# An antibody against a U-box protein: reading the interface

The surface this antibody covers is made mostly of loops, with a helix alongside. The loops display proline, isoleucine and leucine side chains, the helix adds a tryptophan, and a histidine and an arginine offer polar partners nearby. The target is a U-box domain-containing protein from Adineta steineri, and the sequence shown may be only part of it.

Target sequence: MENFKSLTCPITLARFIEPVIGSDCHTYERSAIVEWLQKHQTSPMTCQLMSIDSLRPNLAIKNLIDEISEITKTHQNSIPTDITPQIISDRPPPIPPRQSSKSINLDFR

Starting antibody Fv, heavy and light variable domains: VH: QITLKESGPTLVKPTQTLTLTCTVSGFSVDPAIINWIRQPPGKALEWLGVITILGTPHYNAAFMSRLTITKDNSKNQVVLTMNNMDPVDTATYYCARLTLIDGGFGLAYWGQGTLVTVSS VL: DIQMTQSPSSLSASVGDRVTITCKASQDISSNLAWYQQKPGKAPKLLIYDASSRYTGVPDRFSGSGYGTDFTFTISSLQPEDIATYFCQQNDGPIITFGQGTKLEIK

The predicted pose of the binder on its target:
Amino acid sequence: MENFKSLTCPITLARFIEPVIGSDCHTYERSAIVEWLQKHQTSPMTCQLMSIDSLRPNLAIKNLIDEISEITKTHQNSIPTDITPQIISDRPPPIPPRQSSKSINLDFR
Amino acid sequence: QITLKESGPTLVKPTQTLTLTCTVSGFSVDPAIINWIRQPPGKALEWLGVITILGTPHYNAAFMSRLTITKDNSKNQVVLTMNNMDPVDTATYYCARLTLIDGGFGLAYWGQGTLVTVSS
Amino acid sequence: DIQMTQSPSSLSASVGDRVTITCKASQDISSNLAWYQQKPGKAPKLLIYDASSRYTGVPDRFSGSGYGTDFTFTISSLQPEDIATYFCQQNDGPIITFGQGTKLEIK
């Protein structure tokens, strides 16, 4: 049912701040995968060769994170200062941009 | 075949330090996420901590002052150290691997567990 | 710190019954919830991850649903081998929290 399954880095286990996608098609926290690749020349998920130069921003995940943050901020700011039900309480959250990462299988055996 | 096995003393006296070793096979501990979980007899599961792929530990706040989790890549092991043991710490101790499965996390692989009794 | 409140704490049901167990998180954990089965003297086994996905080899009678704070685990037709304690577990971040468990008996 839910299409936005993981906003969590498989290295840090924390929610993404600066998501990057590797040539292995897995998304990582940039600082974490860079630290790994300085010591290893392989994907931590597939064990195949991977380089820092292959990392690209995952803009779909970044936009989703920013939209969720904006929704939380809007609800908090609307409650204390101006309680206008039509503007605040009836507003559905924006639908995030569709990030269809087909399940990326992260099994290493 | 992926396996994890806990080893260490089964009897510990109060105030002593417990050291348990999780030895893994069928995968490298280096890119693995290993958790320690305990279960007092007849009670709920209690998460103690995790060591991440990068070797960064995170601990249950209730135990943080007494816990150390480390990873030894050369021996393919994760080590739990718990200071100042008390009889209430009597439990079965498990190590378990957190696995990313189709975009979600689960503790897919568990050791058999080792019972640690803390008494005089 | 994310608290997981699981209910009921114990449950007795007949073979063939539909069994429902609920788990409530103290804050929004998205779909970051797993369900485990534990039989006496054994380590837990993963049944459901990501709130609703069955792990490999798990029979179709086991299912999960929910998002955010409210989660449900269902056994559609209870079998004798399903006698166990069931745990929910949140994994939204590096800190993991288990529910208190539901002891399921056949009667």

All structures and outcomes here are computed predictions, and none has been confirmed by experiment. Numbering runs sequentially along each chain and follows no antibody convention. Binder residues are labelled heavy or light.

In the starting model, heavy P31, I53 and L54 gather around target W36, while heavy I33, L98 and F105 and light P94 surround target L13. Heavy D30 hydrogen-bonds to target H40, and light D92 forms a salt bridge with target R15. Each round alters the reference, the best design so far, and is judged against it.

## Heavy CDR2 and the neighboring heavy-chain loops

In round 1, heavy I53Y is predicted to be strongly unfavorable for binding. The isoleucine, in CDR2, rests against target I11 and W36, a nonpolar surface that suits a compact hydrocarbon side chain. With tyrosine, the antibody cannot be placed reliably on the target, so its new contacts are unknown. The longer ring and its hydroxyl probably fit this space poorly. The starting design remains the reference.

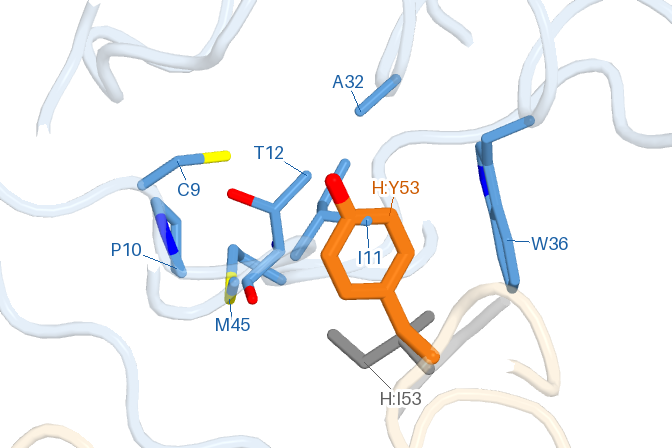
Heavy I53Y is laid onto the earlier pose near target I11, W36 and M45, with the old side chain gray, the new one orange and target residues blue. In every panel, a dashed line is a polar contact in that particular model; the text counts only contacts that most of the models share.

Round 2 combines heavy I53L/F105D, and in this binder the pair reduces predicted binding. Leucine keeps position 53 nonpolar but moves its branch point. Aspartate replaces a CDR3 ring that lies on target T8, P10 and L13. No dependable pose emerges. A charge against that largely nonpolar patch is a plausible cause, but neither change is tested alone, and both are dropped.

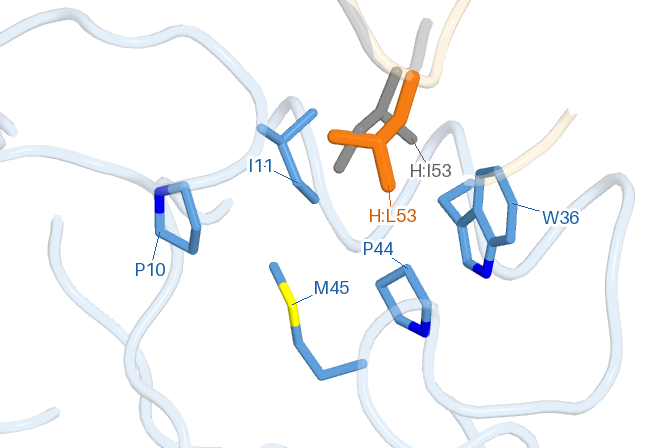
Heavy I53L is overlaid on the earlier pose beside target I11, W36 and P44.

For round 3, heavy T52I/F105I, the computed effect on binding is essentially null. Heavy T52 only grazes target I11 and L13, whereas isoleucine there settles against L13. At heavy 105, the smaller isoleucine keeps just a glancing contact with target L13. The antibody shifts, so that light N32 gains a hydrogen bond to target S6, while heavy P31 leaves target P44 and heavy L54 leaves target E35. Gains and losses may cancel, and the reference stands.

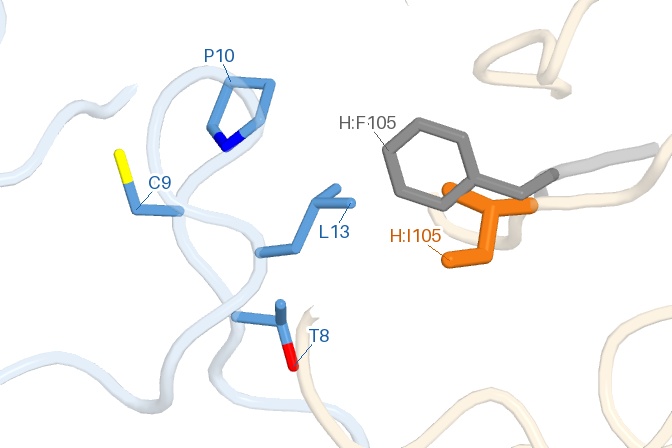
Heavy F105I is shown with target T8, C9, P10 and L13.

With the reference as the baseline, heavy L100V in round 4 leaves predicted affinity about where it is. This CDR3 leucine contacts target P10 and L106. In a shifted pose, valine keeps P10 and meets target M45 instead of L106. Trading one nonpolar partner for another appears to be an even exchange, and the change is not kept.

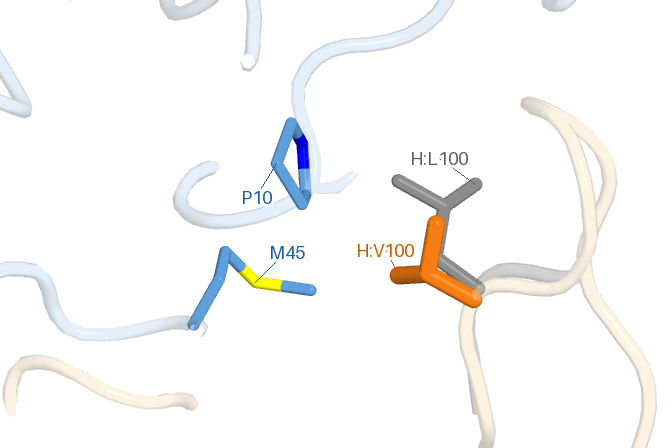
Heavy L100V appears beside target P10 and M45, with the old binder laid onto the new pose.

When heavy L54F is introduced in round 5, the modelled complex is far weaker. The CDR2 leucine nestles between target I11 and the helix residues A32, E35 and W36. Phenylalanine is also hydrophobic, yet gives no trustworthy pose. This suggests that shape matters here, and that a broad, rigid ring cannot stand in for a branched chain. Leucine stays.

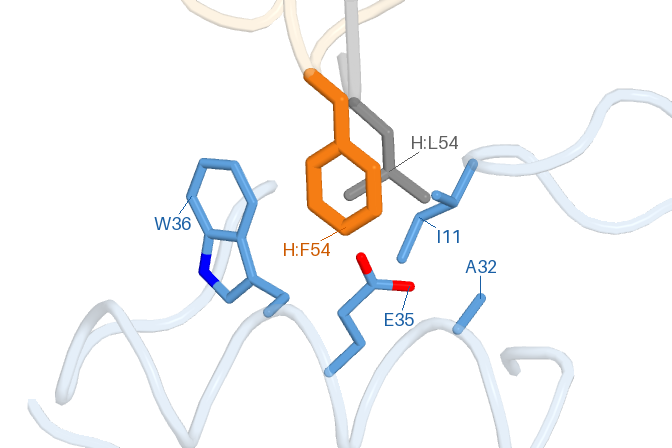
Heavy L54F is shown among target I11, A32, E35 and W36.

Round 6 tries heavy L54H, which is expected to make the binder much inferior to the reference in binding the target. Again, no reliable arrangement replaces the leucine's contacts with target I11 and the helix. Histidine is smaller and more polar than phenylalanine, but both are flat rings. Poor shape could explain both results, with polarity perhaps an added cost here. The change is discarded.

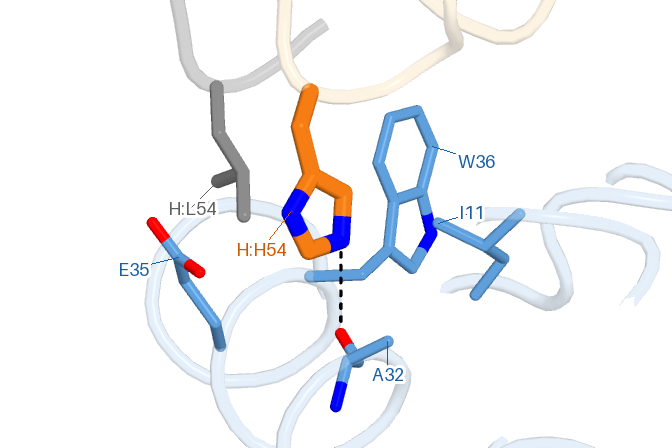
Heavy L54H is drawn against target I11, A32, E35 and W36.

In round 7, heavy I33M/I53Y is predicted to be highly unfavorable for binding. Heavy I33, in CDR1, normally touches target L13, and heavy I53 touches target I11 and W36. The variant's placement is too uncertain to read contacts from. Since I53Y alone already brings a large loss, this round says little about methionine at heavy 33. Neither change is carried forward.

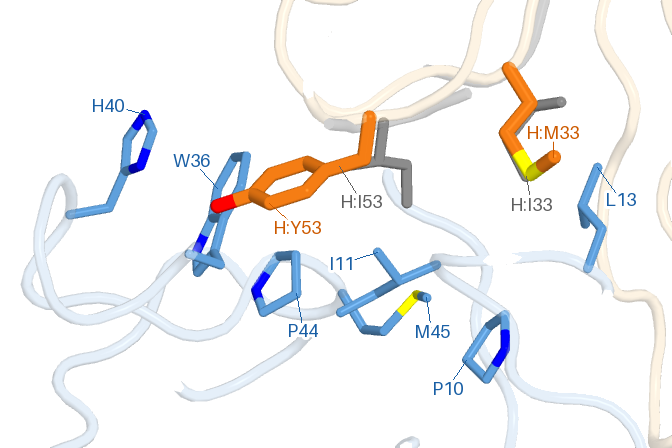
Heavy I33M/I53Y is laid onto the earlier pose near target I11, L13 and W36.

## Around the target's leucine-bearing loop

Round 8 brings heavy V50W/R97V, which sharply reduces this binder's predicted binding. In the reference, heavy V50 in CDR2 has no consistent target contact, and heavy R97 in CDR3 only brushes target F108. The variant has no well-defined pose, and lost contacts hardly explain so large an effect. Tryptophan may crowd its neighbors, or the arginine may help support CDR3. Both original residues stay.

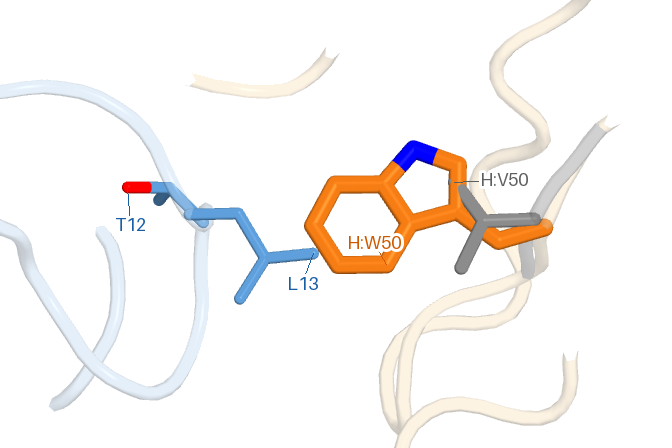
Heavy V50W is overlaid on the earlier pose next to target T12 and L13.

The predicted effect of light G93S, in round 9, is negligible. Glycine and serine at this CDR3 position both make only marginal contact with target L13. The pose shifts and the adjacent light P94 picks up target A14. There seems to be room for a small side chain but little reward for it, so the reference keeps glycine.

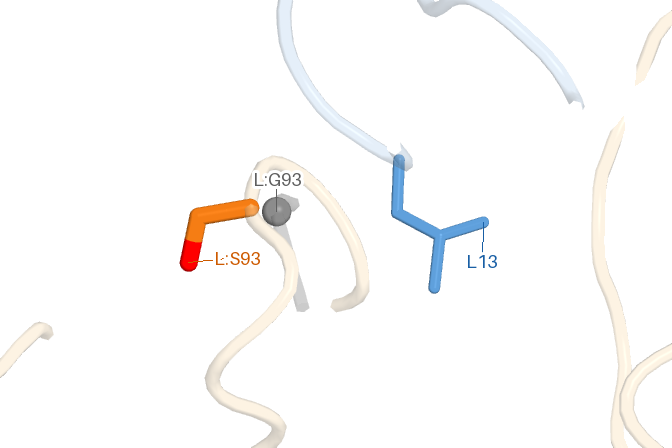
Light G93S is shown beside target L13.

Relative to the reference, heavy R97D/F105V in round 10 greatly lowers computed affinity. One change reverses the charge at the base of CDR3, where arginine skims target F108. The other shrinks the side chain covering target T8, P10 and L13. No reliable pose results, and the pair is dropped. Both variants that replace heavy R97 fare very poorly, which hints at a structural role, but each carries a second change that could be responsible.

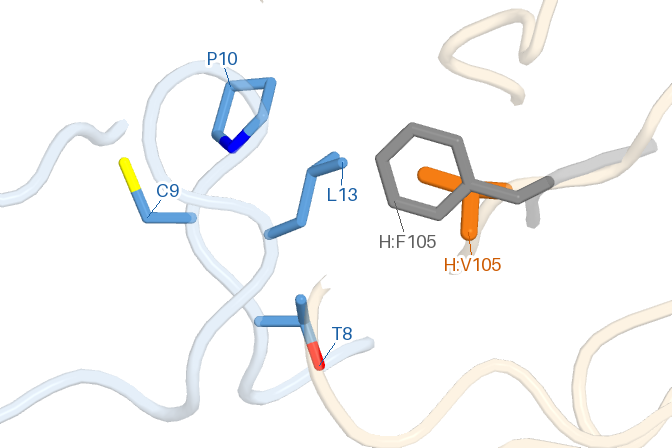
Heavy F105V is drawn with target T8, C9, P10 and L13.

## The polar rim

When heavy D30E/T99V is introduced in round 11, the complex is predicted to be tighter. Heavy D30, in CDR1, hydrogen-bonds to target H40. Glutamate, one methylene longer, keeps that bond and also lies against target W36 and H40. Neither threonine nor valine at heavy 99, in CDR3, holds a steady target contact here, and as the pose shifts heavy L100 loses target P10. The glutamate's reach is an appealing explanation, although valine could act through the shape of its loop. The two changes enter the new reference together.

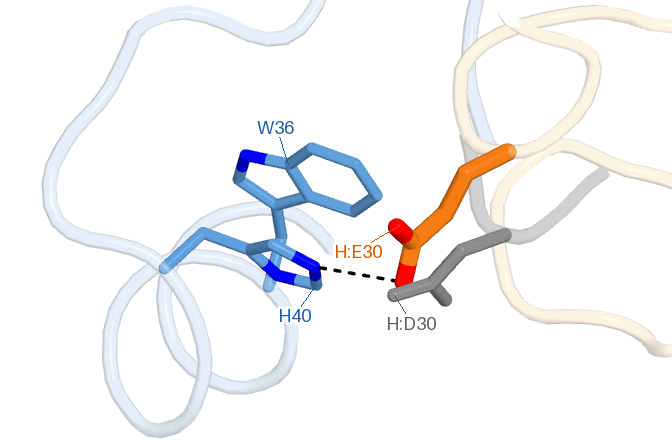
Heavy D30E is shown with target W36 and H40.

In round 12, heavy H58T is expected to leave the binder inferior to this reference in binding. The CDR2 histidine touches target T12 only lightly. Threonine has no persistent contact, and the antibody adopts a different pose. So faint a contact does not readily explain the loss, and the histidine may instead help position nearby residues. It is retained.

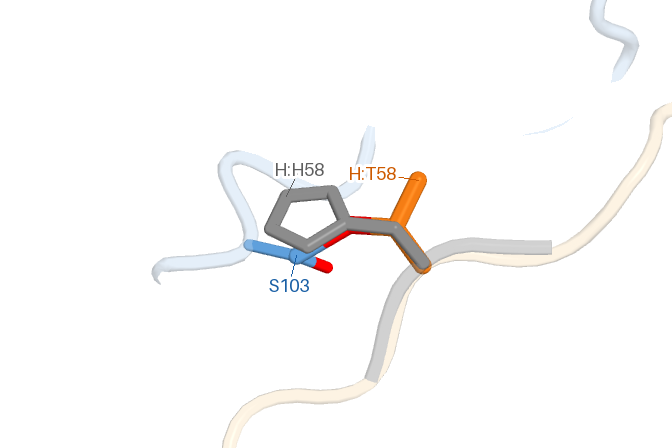
Heavy H58T appears with target S103, with the old binder laid onto the new pose.

## Heavy CDR1 and CDR3 against target L13 and P10

In round 13, heavy H58T/L98I is predicted to be very unfavorable for binding. Besides removing the histidine near target T12, it reshapes a CDR3 side chain that presses on target L13, and the complex can no longer be modelled with confidence. The loss exceeds that of H58T alone, so L98I appears to add harm, at least in this combination. Isoleucine branches closer to the backbone than leucine and may fit less well against L13. Neither change is kept.

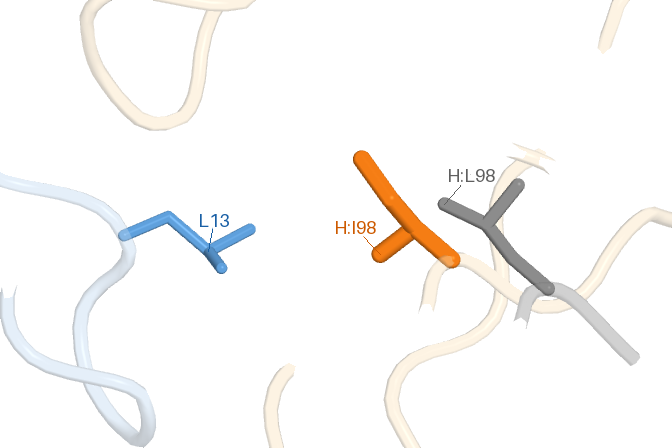
Heavy L98I is drawn next to target L13.

Round 14 makes the single change heavy I33T, which boosts predicted binding in this binder. Threonine keeps the isoleucine's contact with target L13. As the pose adjusts, heavy T52 closes onto that leucine and heavy F105 moves off it. Threonine retains the branch near the backbone but is smaller and more polar, which may let the surrounding side chains settle more comfortably, though the contacts alone do not establish why it helps. This variant becomes the reference.

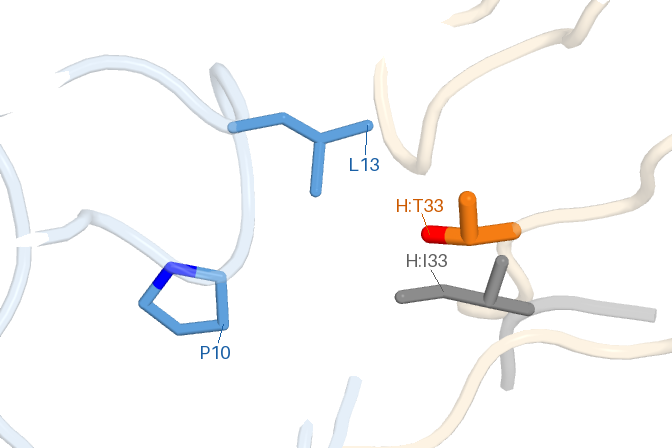
Heavy I33T is shown near target P10 and L13.

For heavy L100Y, in round 15, the computed effect on binding is favorable. In the current reference, the leucine rests on target M45. Tyrosine keeps that contact, reaches target P10 and I104, and hydrogen-bonds to the backbone of target T8. With the accompanying shift, heavy I53 meets target P44, heavy F105 returns to target L13, and light Y67 in the framework touches target N3. The gain plausibly comes from a ring that spans several nonpolar residues while carrying a polar tip, something neither leucine nor the earlier valine offers. The change is kept.

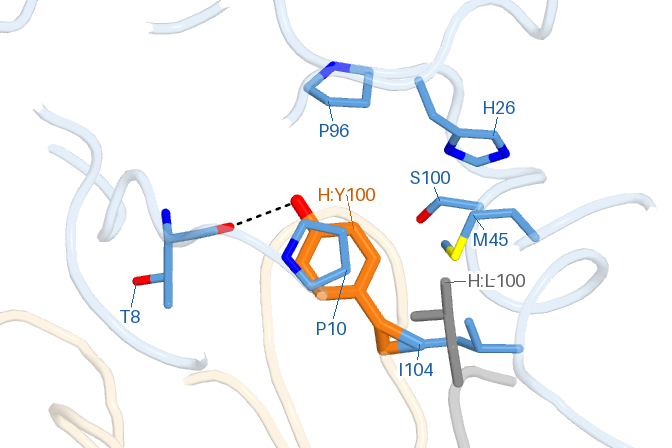
Heavy L100Y is shown among target T8, P10, M45 and I104.

## The interface as a whole

The best design of the series carries heavy D30E/I33T/T99V/L100Y. Its predicted binding is far better than that of the start, and its interface is modelled with confidence.

Final sequence: VH: QITLKESGPTLVKPTQTLTLTCTVSGFSVEPATINWIRQPPGKALEWLGVITILGTPHYNAAFMSRLTITKDNSKNQVVLTMNNMDPVDTATYYCARLVYIDGGFGLAYWGQGTLVTVSS VL: DIQMTQSPSSLSASVGDRVTITCKASQDISSNLAWYQQKPGKAPKLLIYDASSRYTGVPDRFSGSGYGTDFTFTISSLQPEDIATYFCQQNDGPIITFGQGTKLEIK

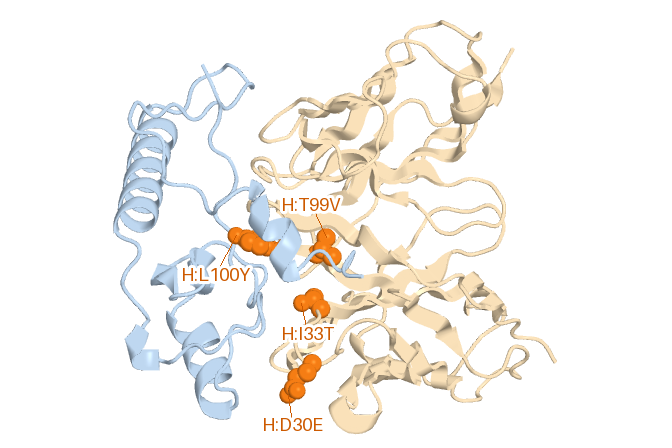
The whole final complex shows the target in pale blue and the binder in pale orange, with side chains that differ from the start as orange spheres.

The predictions favor a close fit around two nonpolar features. Target L13 is enclosed by heavy T33, V50, L98 and F105 and light P94, with a backbone hydrogen bond from light G93. Here threonine is preferred to isoleucine at heavy 33, leucine is the safer choice at heavy 98, and phenylalanine suits heavy 105, although isoleucine is tolerated there alongside heavy T52I. The patch at target I11 and W36 favors branched aliphatic side chains at heavy 53 and 54.

Around these features, the models favor side chains that combine packing with a hydrogen bond: tyrosine at heavy 100, and glutamate at heavy 30, the latter tested only with valine at heavy 99. The light chain adds salt bridges from D50 to target K5 and from D92 to target R15, though no round tests them directly.

The predictions argue against the aromatic residues tried at heavy 53 and 54, and against threonine at heavy 58. With less certainty, because the changes come in pairs, they also discourage a bulky residue at heavy 50, a negative charge at heavy 105 and the loss of heavy R97.